Antibody variants against a bacterial SWIM-type domain

A tryptophan sits at the middle of the site considered here, on a bacterial SWIM-type domain-containing protein. It belongs to a short helical stretch that begins with a histidine and leads into a loop carrying a glutamate, and a second helix near the C-terminus lies alongside. The binder is an antibody Fv. All the structures are computer models, and every effect on binding is predicted from them rather than measured.

Target sequence: MQSSLIGKVQKAKQYAQEPERVRFESFSIAFSGENGDHAVTYDHGKWNCSCHFFAGWEICCHTMAVERLLGVMVSDKQSYPELLSHAEAAVAAGA

Starting antibody: VH: EVTLKESGPALVKPTQTLTLTCTFSGFSLDERVIHGGWIRQPPGKALEWLANIYRLGVKDYNPSLKNRLTISKDTSKNQVVLTMTNMDPVDTATYYCARLYFLIPDVWGQGTMVTVSS VL: DIQMTQSPSSLSASVGDRVTITCLASEDIGIFLAWYQQKPGKAPKLLIYAASFLESGVPSRFSGSGSGTDYTLTISSLQPEDFATYYCQQYADPPFTFGGGTKVEIK

In silico complex, binder last:
Amino acid sequence: MQSSLIGKVQKAKQYAQEPERVRFESFSIAFSGENGDHAVTYDHGKWNCSCHFFAGWEICCHTMAVERLLGVMVSDKQSYPELLSHAEAAVAAGA
Amino acid sequence: EVTLKESGPALVKPTQTLTLTCTFSGFSLDERVIHGGWIRQPPGKALEWLANIYRLGVKDYNPSLKNRLTISKDTSKNQVVLTMTNMDPVDTATYYCARLYFLIPDVWGQGTMVTVSS
Amino acid sequence: DIQMTQSPSSLSASVGDRVTITCLASEDIGIFLAWYQQKPGKAPKLLIYAASFLESGVPSRFSGSGSGTDYTLTISSLQPEDFATYYCQQYADPPFTFGGGTKVEIK
Repeated sequence: MQSSLIGKVQKAKQYAQEPERVRFESFSIAFSGENGDHAVTYDHGKWNCSCHFFAGWEICCHTMAVERLLGVMVSDKQSYPELLSHAEAAVAAGA
Repeated sequence: EVTLKESGPALVKPTQTLTLTCTFSGFSLDERVIHGGWIRQPPGKALEWLANIYRLGVKDYNPSLKNRLTISKDTSKNQVVLTMTNMDPVDTATYYCARLYFLIPDVWGQGTMVTVSS
Repeated sequence: DIQMTQSPSSLSASVGDRVTITCLASEDIGIFLAWYQQKPGKAPKLLIYAASFLESGVPSRFSGSGSGTDYTLTISSLQPEDFATYYCQQYADPPFTFGGGTKVEIK
């Protein structure tokens, strides 16, 4: 019993160093932004954010930040249409 | 080919409610980053933005007209509808619907002239 | 609200001239600026988006520049079909305001 639990703890420590074993399918996140709280959701490649900028651009600083934080654990990267790539600095500044 | 067509009355009496419908052809209002909008132009004057309705249902209104404007859409009919209450002669203008790519009116309808007169 | 101040309000030029139209924003709008051409009795047509990018099918004599608050539309060699009114529009922040327009007349 005790040795089996120790083995489980050791395996948990090993797995925690291997984020590529994790693939998010869906999630809902409360995001504390500078201009208020926002809901960020992901569902099998479909991103959403409650912030107003996301309404028109369908990408925002909040969803880009979550994608960066989760790294390889999110397999479906957000699309950066050519127009939006030129606007990336403005989004990062807190739109 | 992408086309937009405005429909509605050409003549409205003061205080009446204007309802304009825009029908989109050649693309779907369900496509990513595709939205609908309305802009007007009084005769001989500059363009004035009225309202946007975004694909996921968020709406933006010109704050100078917010209490008078309602925008809606029916994705199954590929239509966007603008309602404007309490019409006044100063609201006489050509009303354009537009397709928005992200936030940019990249395709415009031909426009419909709306005259507000007794 | 972001005010867009467009100048001149009108100009006359000869075929082949270089024409420059200015648009000033009351606050920083980055690259979120578009230019439109409108001929009499017609709907506006998108020319330039993101301050400097040509819309598909627009002749290469049209170019846009600027960022922040100061923007220009340039027609490098004016053609007879360029007789129109030109508008800028900011799309950084609602209300998505237009400039007052610049009427270009060919002499």

Numbering runs sequentially along each chain and follows no antibody scheme. Antibody residues are marked heavy or light, and all others belong to the target.

In the starting model, heavy Arg55 forms a salt bridge with Glu58, which also hydrogen bonds to the backbone of heavy Val33. Heavy His35 bonds to the Gly56 backbone and heavy Asp60 to His52, while heavy Tyr54 covers Ala55 and Gly56. CDR-H3 lays hydrophobic side chains across Trp57 and Leu83, and the light chain mostly follows the C-terminal helix.

The first design carries heavy L103F, in CDR-H3, and ranks about level with the start. The leucine rests against Gly56 and Trp57, and the larger phenylalanine keeps both while reaching His52 and target Phe53. Elsewhere, light Pro94 meets His52 and light Phe32 leaves Ala90. The ring's wider reach brings no net predicted benefit in this setting, so the start remains the best design so far.

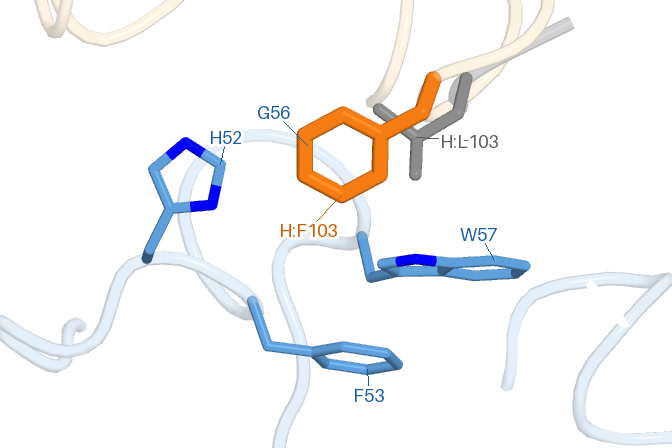
Heavy L103F with target His52, Phe53, Gly56 and Trp57, showing the old side chain in gray, the new one in orange and the target residues in blue. Only one of the repeated predictions is pictured each time, with dashes for its possible hydrogen bonds; the description keeps to bonds found in a majority of the models.

The second design, heavy I104L, is expected to be a weaker binder than the start. The isoleucine, also in CDR-H3, lies against Leu83, whereas the leucine finds no lasting partner on the target. Light Pro94 again gains His52 and light Phe32 again loses Ala90. The two isomers differ only in where they branch, so the cost probably comes from shape and the lost hydrophobic contact. The edit is dropped.

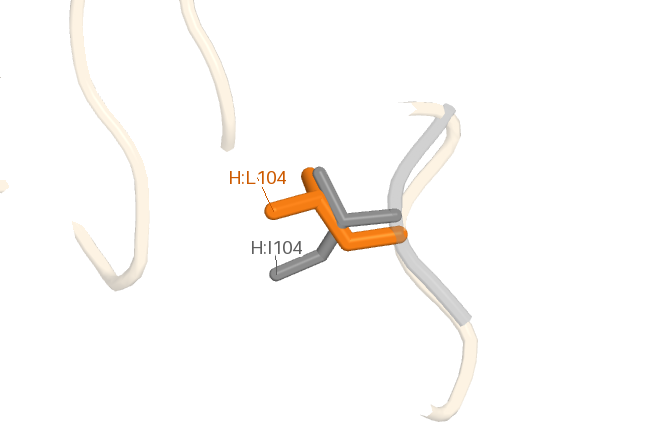
Heavy I104L, with the old binder laid onto the new pose and no target residue near enough to draw.

The third design combines heavy F102G with light F53I, and its predicted affinity is higher than that of the start. Heavy Phe102 spans Trp57, Pro81 and Leu83, while the glycine only grazes Gly56 and Trp57. Its neighbors take up the surface: heavy Val33 now meets Trp57 and Pro81, and heavy Tyr101 meets Trp57, although light Phe32 gives up Trp57 and Ala90. In CDR-L2, light Ile53 keeps the old ring's contact with His86 and adds Ala87. Removing a bulky ring may let the heavy loops settle around the tryptophan, but the effects of the two edits cannot be separated. Both are carried forward.

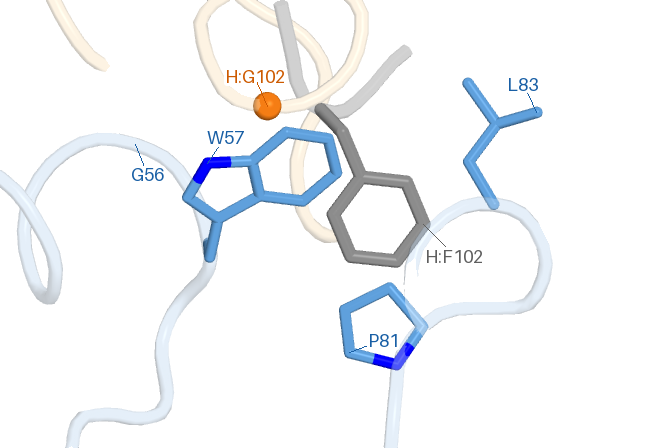
Heavy F102G with target Gly56, Trp57, Pro81 and Leu83.

Heavy G102V, the fourth design, ranks about the same as the best design so far. Valine recovers the contacts that phenylalanine had with Trp57, Pro81 and Leu83, and light Phe32 returns to Trp57. Heavy Arg32 also bonds to the Glu58 backbone. In exchange, heavy Val33 and heavy Tyr101 lose the contacts they had just gained. This looks like another way of covering the same patch, with little to choose between them. Glycine stays.

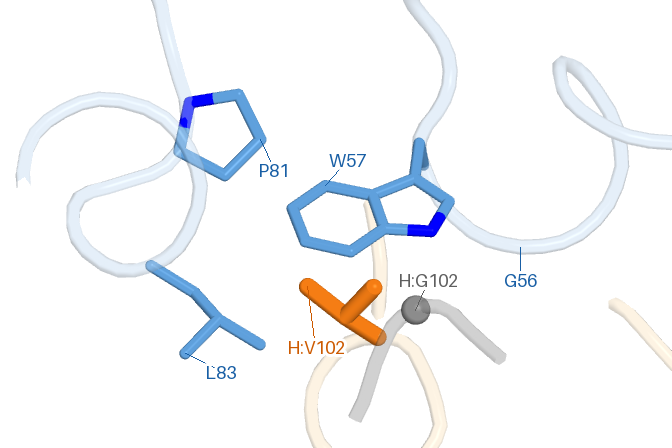
Heavy G102V with target Gly56, Trp57, Pro81 and Leu83.

The fifth design makes heavy L103F beside that glycine, and the edit is expected to enhance affinity. As before, the ring extends the leucine's footprint from Gly56 and Trp57 to His52 and target Phe53, an aromatic cluster that should suit a flat hydrophobic side chain. Heavy Arg32 gains a hydrogen bond to the Glu58 backbone and heavy Asp60 closes against His52, while heavy Val33 leaves Pro81 and heavy Tyr101 leaves Leu83. The ring touches the same residues as in the first design, so its value seems to depend on the surroundings, perhaps on room or flexibility supplied by heavy Gly102. This becomes the best design so far.

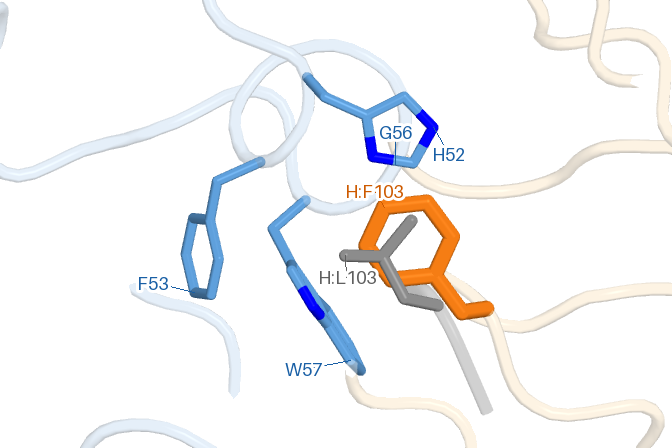
Heavy L103F with target His52, Phe53, Gly56 and Trp57.

In the sixth design, heavy Y101M and light F96S together leave predicted affinity essentially unchanged. Heavy Tyr101 leans on Trp57 and hydrogen bonds to the Glu82 backbone. Methionine trades both for a hydrophobic contact with Leu83, and heavy Val33 regains Pro81. In CDR-L3, light Phe96 only brushes His52, and the serine makes no persistent contact. Gains and losses may roughly cancel, and neither edit is kept.

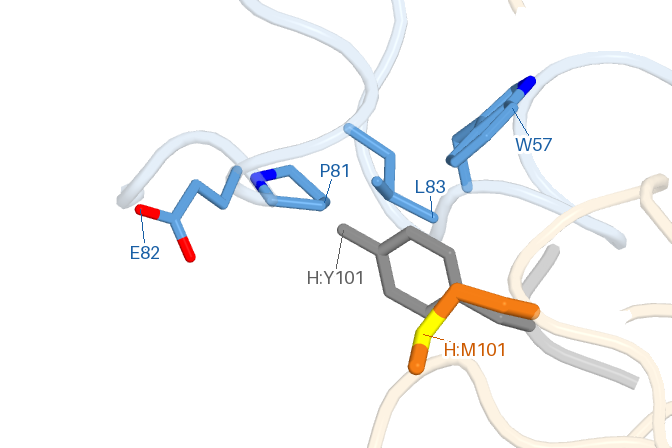
Heavy Y101M with target Trp57, Pro81, Glu82 and Leu83.

The seventh design carries heavy I104L and is favored by the calculation over the best design so far. In this version of the loop the isoleucine contacts Trp57, and the leucine that replaces it just skims Leu83. That faint contact hardly explains the gain. A likelier cause is next door, where heavy Tyr101 shifts from Trp57 onto Pro81 and Leu83, and heavy Val33 also reaches Pro81. The same edit ranks lower in the starting antibody, so the preferred isomer apparently depends on how the rest of CDR-H3 is arranged. The leucine is carried forward.

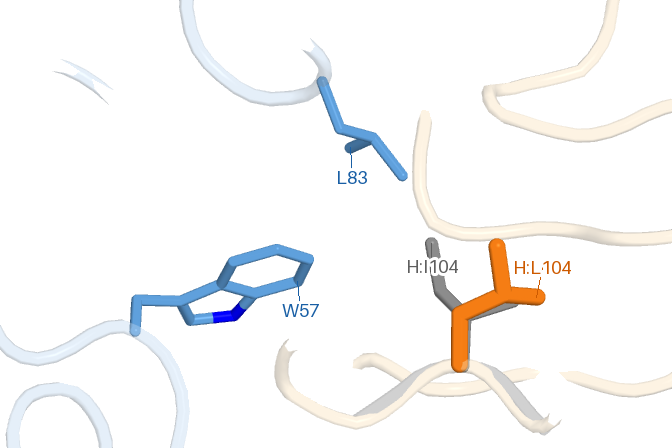
Heavy I104L with target Trp57 and Leu83.

With light Y49M and light P94N, the eighth design ranks alongside the seventh. Methionine at framework position 49 meets Leu83 just as tyrosine does, suggesting that either can supply the nonpolar surface. In CDR-L3, the proline sits against His52 while the asparagine scarcely reaches it, and heavy Tyr101 picks up Trp57. The looser contact with His52 has no evident cost in this pairing. Neither edit is retained.

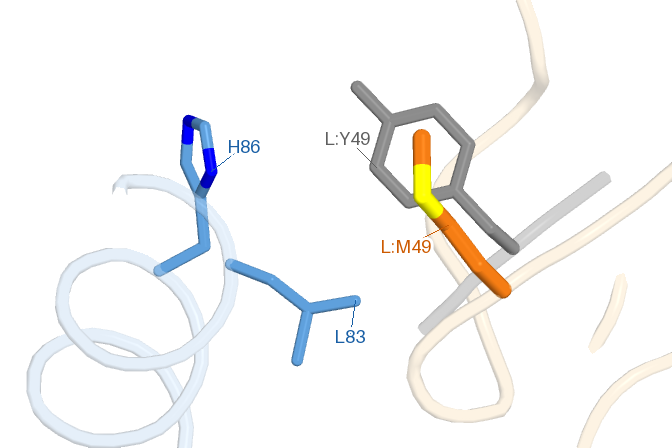
Light Y49M with target Leu83 and His86.

The ninth design, light I53Q, is expected to bind about as well as the best design so far. Both side chains lie against His86, and no other contact changes. Histidine can accept polar or nonpolar neighbors, which may explain the tolerance. Isoleucine remains.

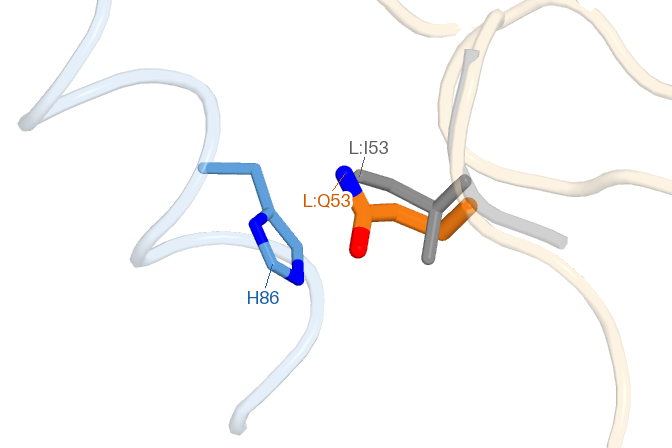
Light I53Q with target His86.

The tenth design introduces light Y91R, in CDR-L3, which is expected to reduce affinity. The tyrosine bridges Trp57 and Leu83, and so touches both helical parts of the site. Arginine holds on to neither, and light Phe32 also loses Trp57 and Leu84. New contacts from heavy Tyr101 to Trp57 and from light Ile31 to target Val91 do not make up the difference. A flexible, charged side chain is probably a poor substitute for a ring on this hydrophobic patch, and the tyrosine is kept.

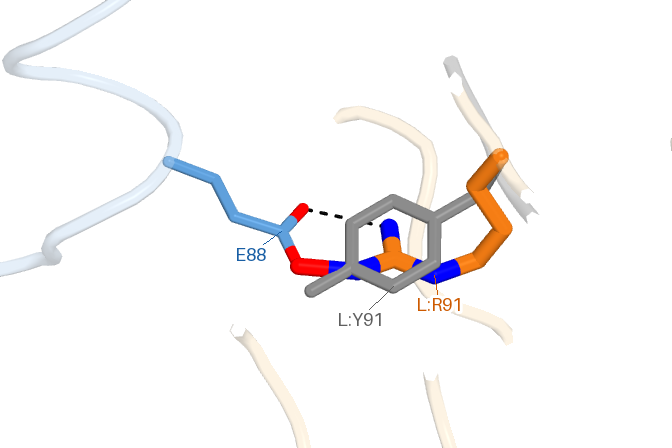
Light Y91R with target Glu88, the old binder laid onto the new pose.

For the eleventh design, light P94L, the calculation shows no real preference against the best design so far. Leucine takes over the proline's contact with His52, and heavy Tyr101 adds Trp57. Taken with the earlier asparagine, this suggests that the proline's rigid ring is not essential here. The edit is not adopted.

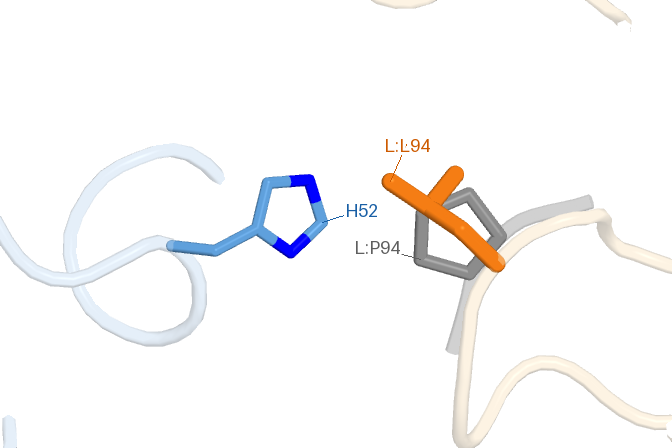
Light P94L with target His52.

Light A50I, the twelfth design, also makes little difference to predicted affinity. This CDR-L2 alanine touches Leu83, and isoleucine extends the contact to Ala87, a turn further along the helix. There appears to be room for a larger side chain but little reward for filling it, so alanine stays.

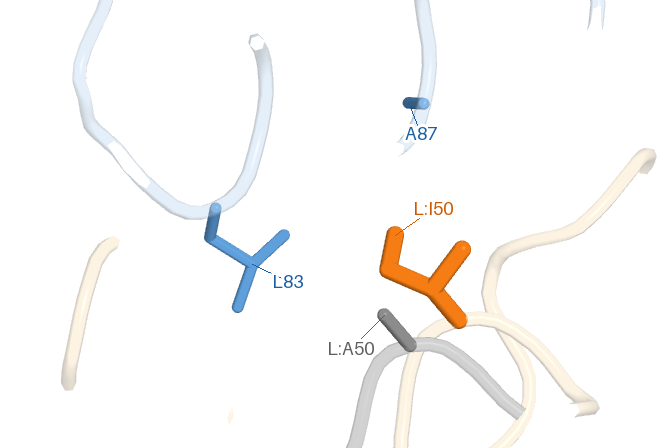
Light A50I with target Leu83 and Ala87.

The thirteenth design has light Y49M alone and ranks level with the best design so far. Methionine again preserves the contact with Leu83, and heavy Tyr101 again gains Trp57. With the edit isolated, it seems that Leu83 needs neither the ring nor the hydroxyl of this partner. The seventh design still stands.

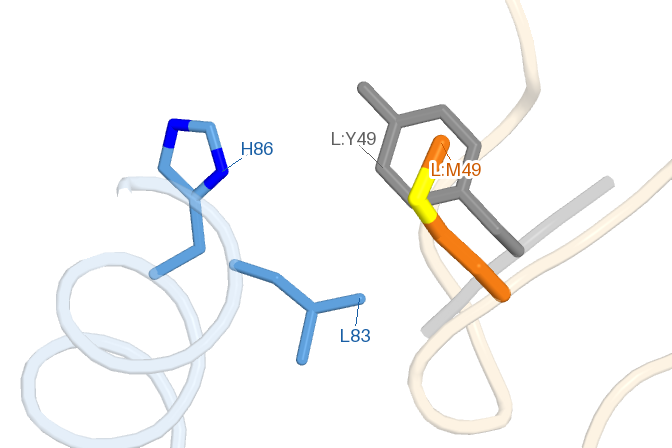
Light Y49M with target Leu83 and His86.

The fourteenth design pairs heavy Y54H with light F96I and is expected to be a much weaker binder. In CDR-H2, the tyrosine covers Ala55 and Gly56, small residues that let a ring lie close to the main chain. Histidine keeps Ala55 and hydrogen bonds to its backbone, but loses Gly56. Light Ile96 lacks the phenylalanine's marginal contact with His52, and light Phe32 comes away from target Phe53 and Trp57, although heavy Leu104 settles onto Leu83. The new hydrogen bond apparently cannot repay the lost aromatic packing. The earlier tolerance of serine at light 96 casts suspicion on the heavy edit, but neither is tested alone. Both are discarded.

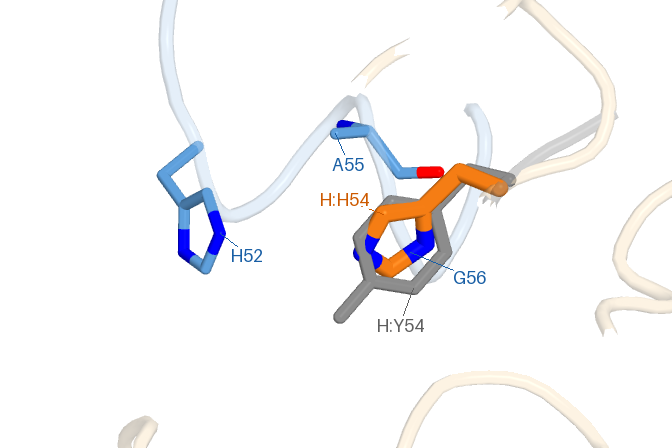
Heavy Y54H with target His52, Ala55 and Gly56.

The fifteenth design combines heavy D60S and heavy G102W, and it ranks far lower than the best design so far. The CDR-H2 aspartate rests against His52 and hydrogen bonds to it, while the shorter serine has no stable contact. Tryptophan reaches Trp57, Glu82 and His86, much further than glycine, but heavy Val33 and heavy Tyr101 both lose Pro81, and heavy Arg32 loses a hydrogen bond to Ser79. The penalty could come from the missing polar anchor, from the indole crowding its neighbors, or from both. Neither edit is kept.

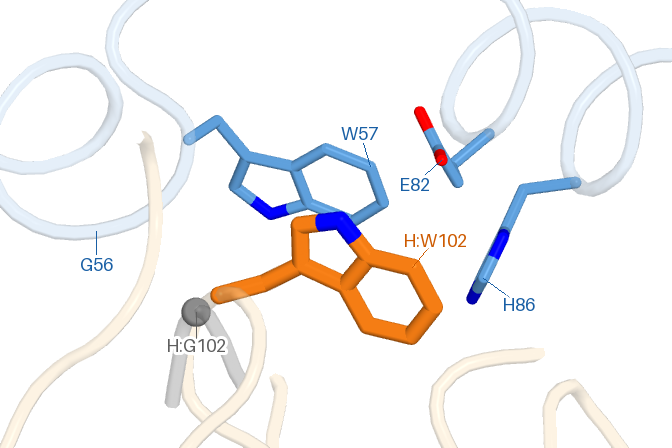
Heavy G102W with target Gly56, Trp57, Glu82 and His86.

The best design overall is the seventh, which carries heavy F102G, L103F and I104L together with light F53I. Its predicted affinity is far higher than that of the start, and its interface is modelled with confidence.

Final antibody: VH: EVTLKESGPALVKPTQTLTLTCTFSGFSLDERVIHGGWIRQPPGKALEWLANIYRLGVKDYNPSLKNRLTISKDTSKNQVVLTMTNMDPVDTATYYCARLYGFLPDVWGQGTMVTVSS VL: DIQMTQSPSSLSASVGDRVTITCLASEDIGIFLAWYQQKPGKAPKLLIYAASILESGVPSRFSGSGSGTDYTLTISSLQPEDFATYYCQQYADPPFTFGGGTKVEIK

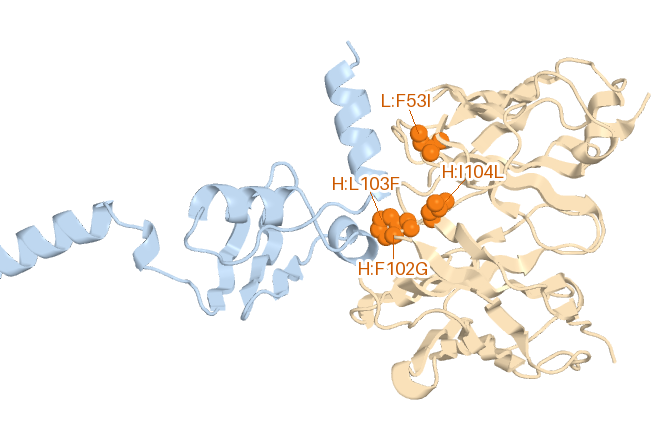
The whole final complex, with the target in pale blue, the binder in pale orange and the side chains that differ from the start as orange spheres.

Against this target, the predictions favor aromatic cover over the surface around Trp57 and Leu83. Heavy Phe103 meets the cluster of His52, target Phe53 and Trp57, light Tyr91 and light Phe32 bridge Trp57 and Leu83, and heavy Tyr54 lies over Ala55 and Gly56. Heavy Val33 and heavy Tyr101 cover Pro81. Around this core, the favored design keeps matched polar partners: heavy Arg55 for Glu58, heavy Asp60 for His52, heavy His35 for the Gly56 backbone, and heavy Arg32 for Ser79 and the Glu58 backbone.

CDR-H3 is best judged as a unit. Glycine and valine rank alike at heavy 102, and phenylalanine at heavy 103 and leucine at heavy 104 are favored only after other edits are in place. Light 49, 50, 53 and 94 accept the substitutions tried with little predicted change. The calculations argue against arginine in place of the ring at light 91, and strongly against the paired changes that shrink heavy Tyr54 and light Phe96, or that remove heavy Asp60 while putting tryptophan at heavy 102. A side chain that touches more of the target is not necessarily favored, so each edit should also be judged by what its neighbors gain or lose.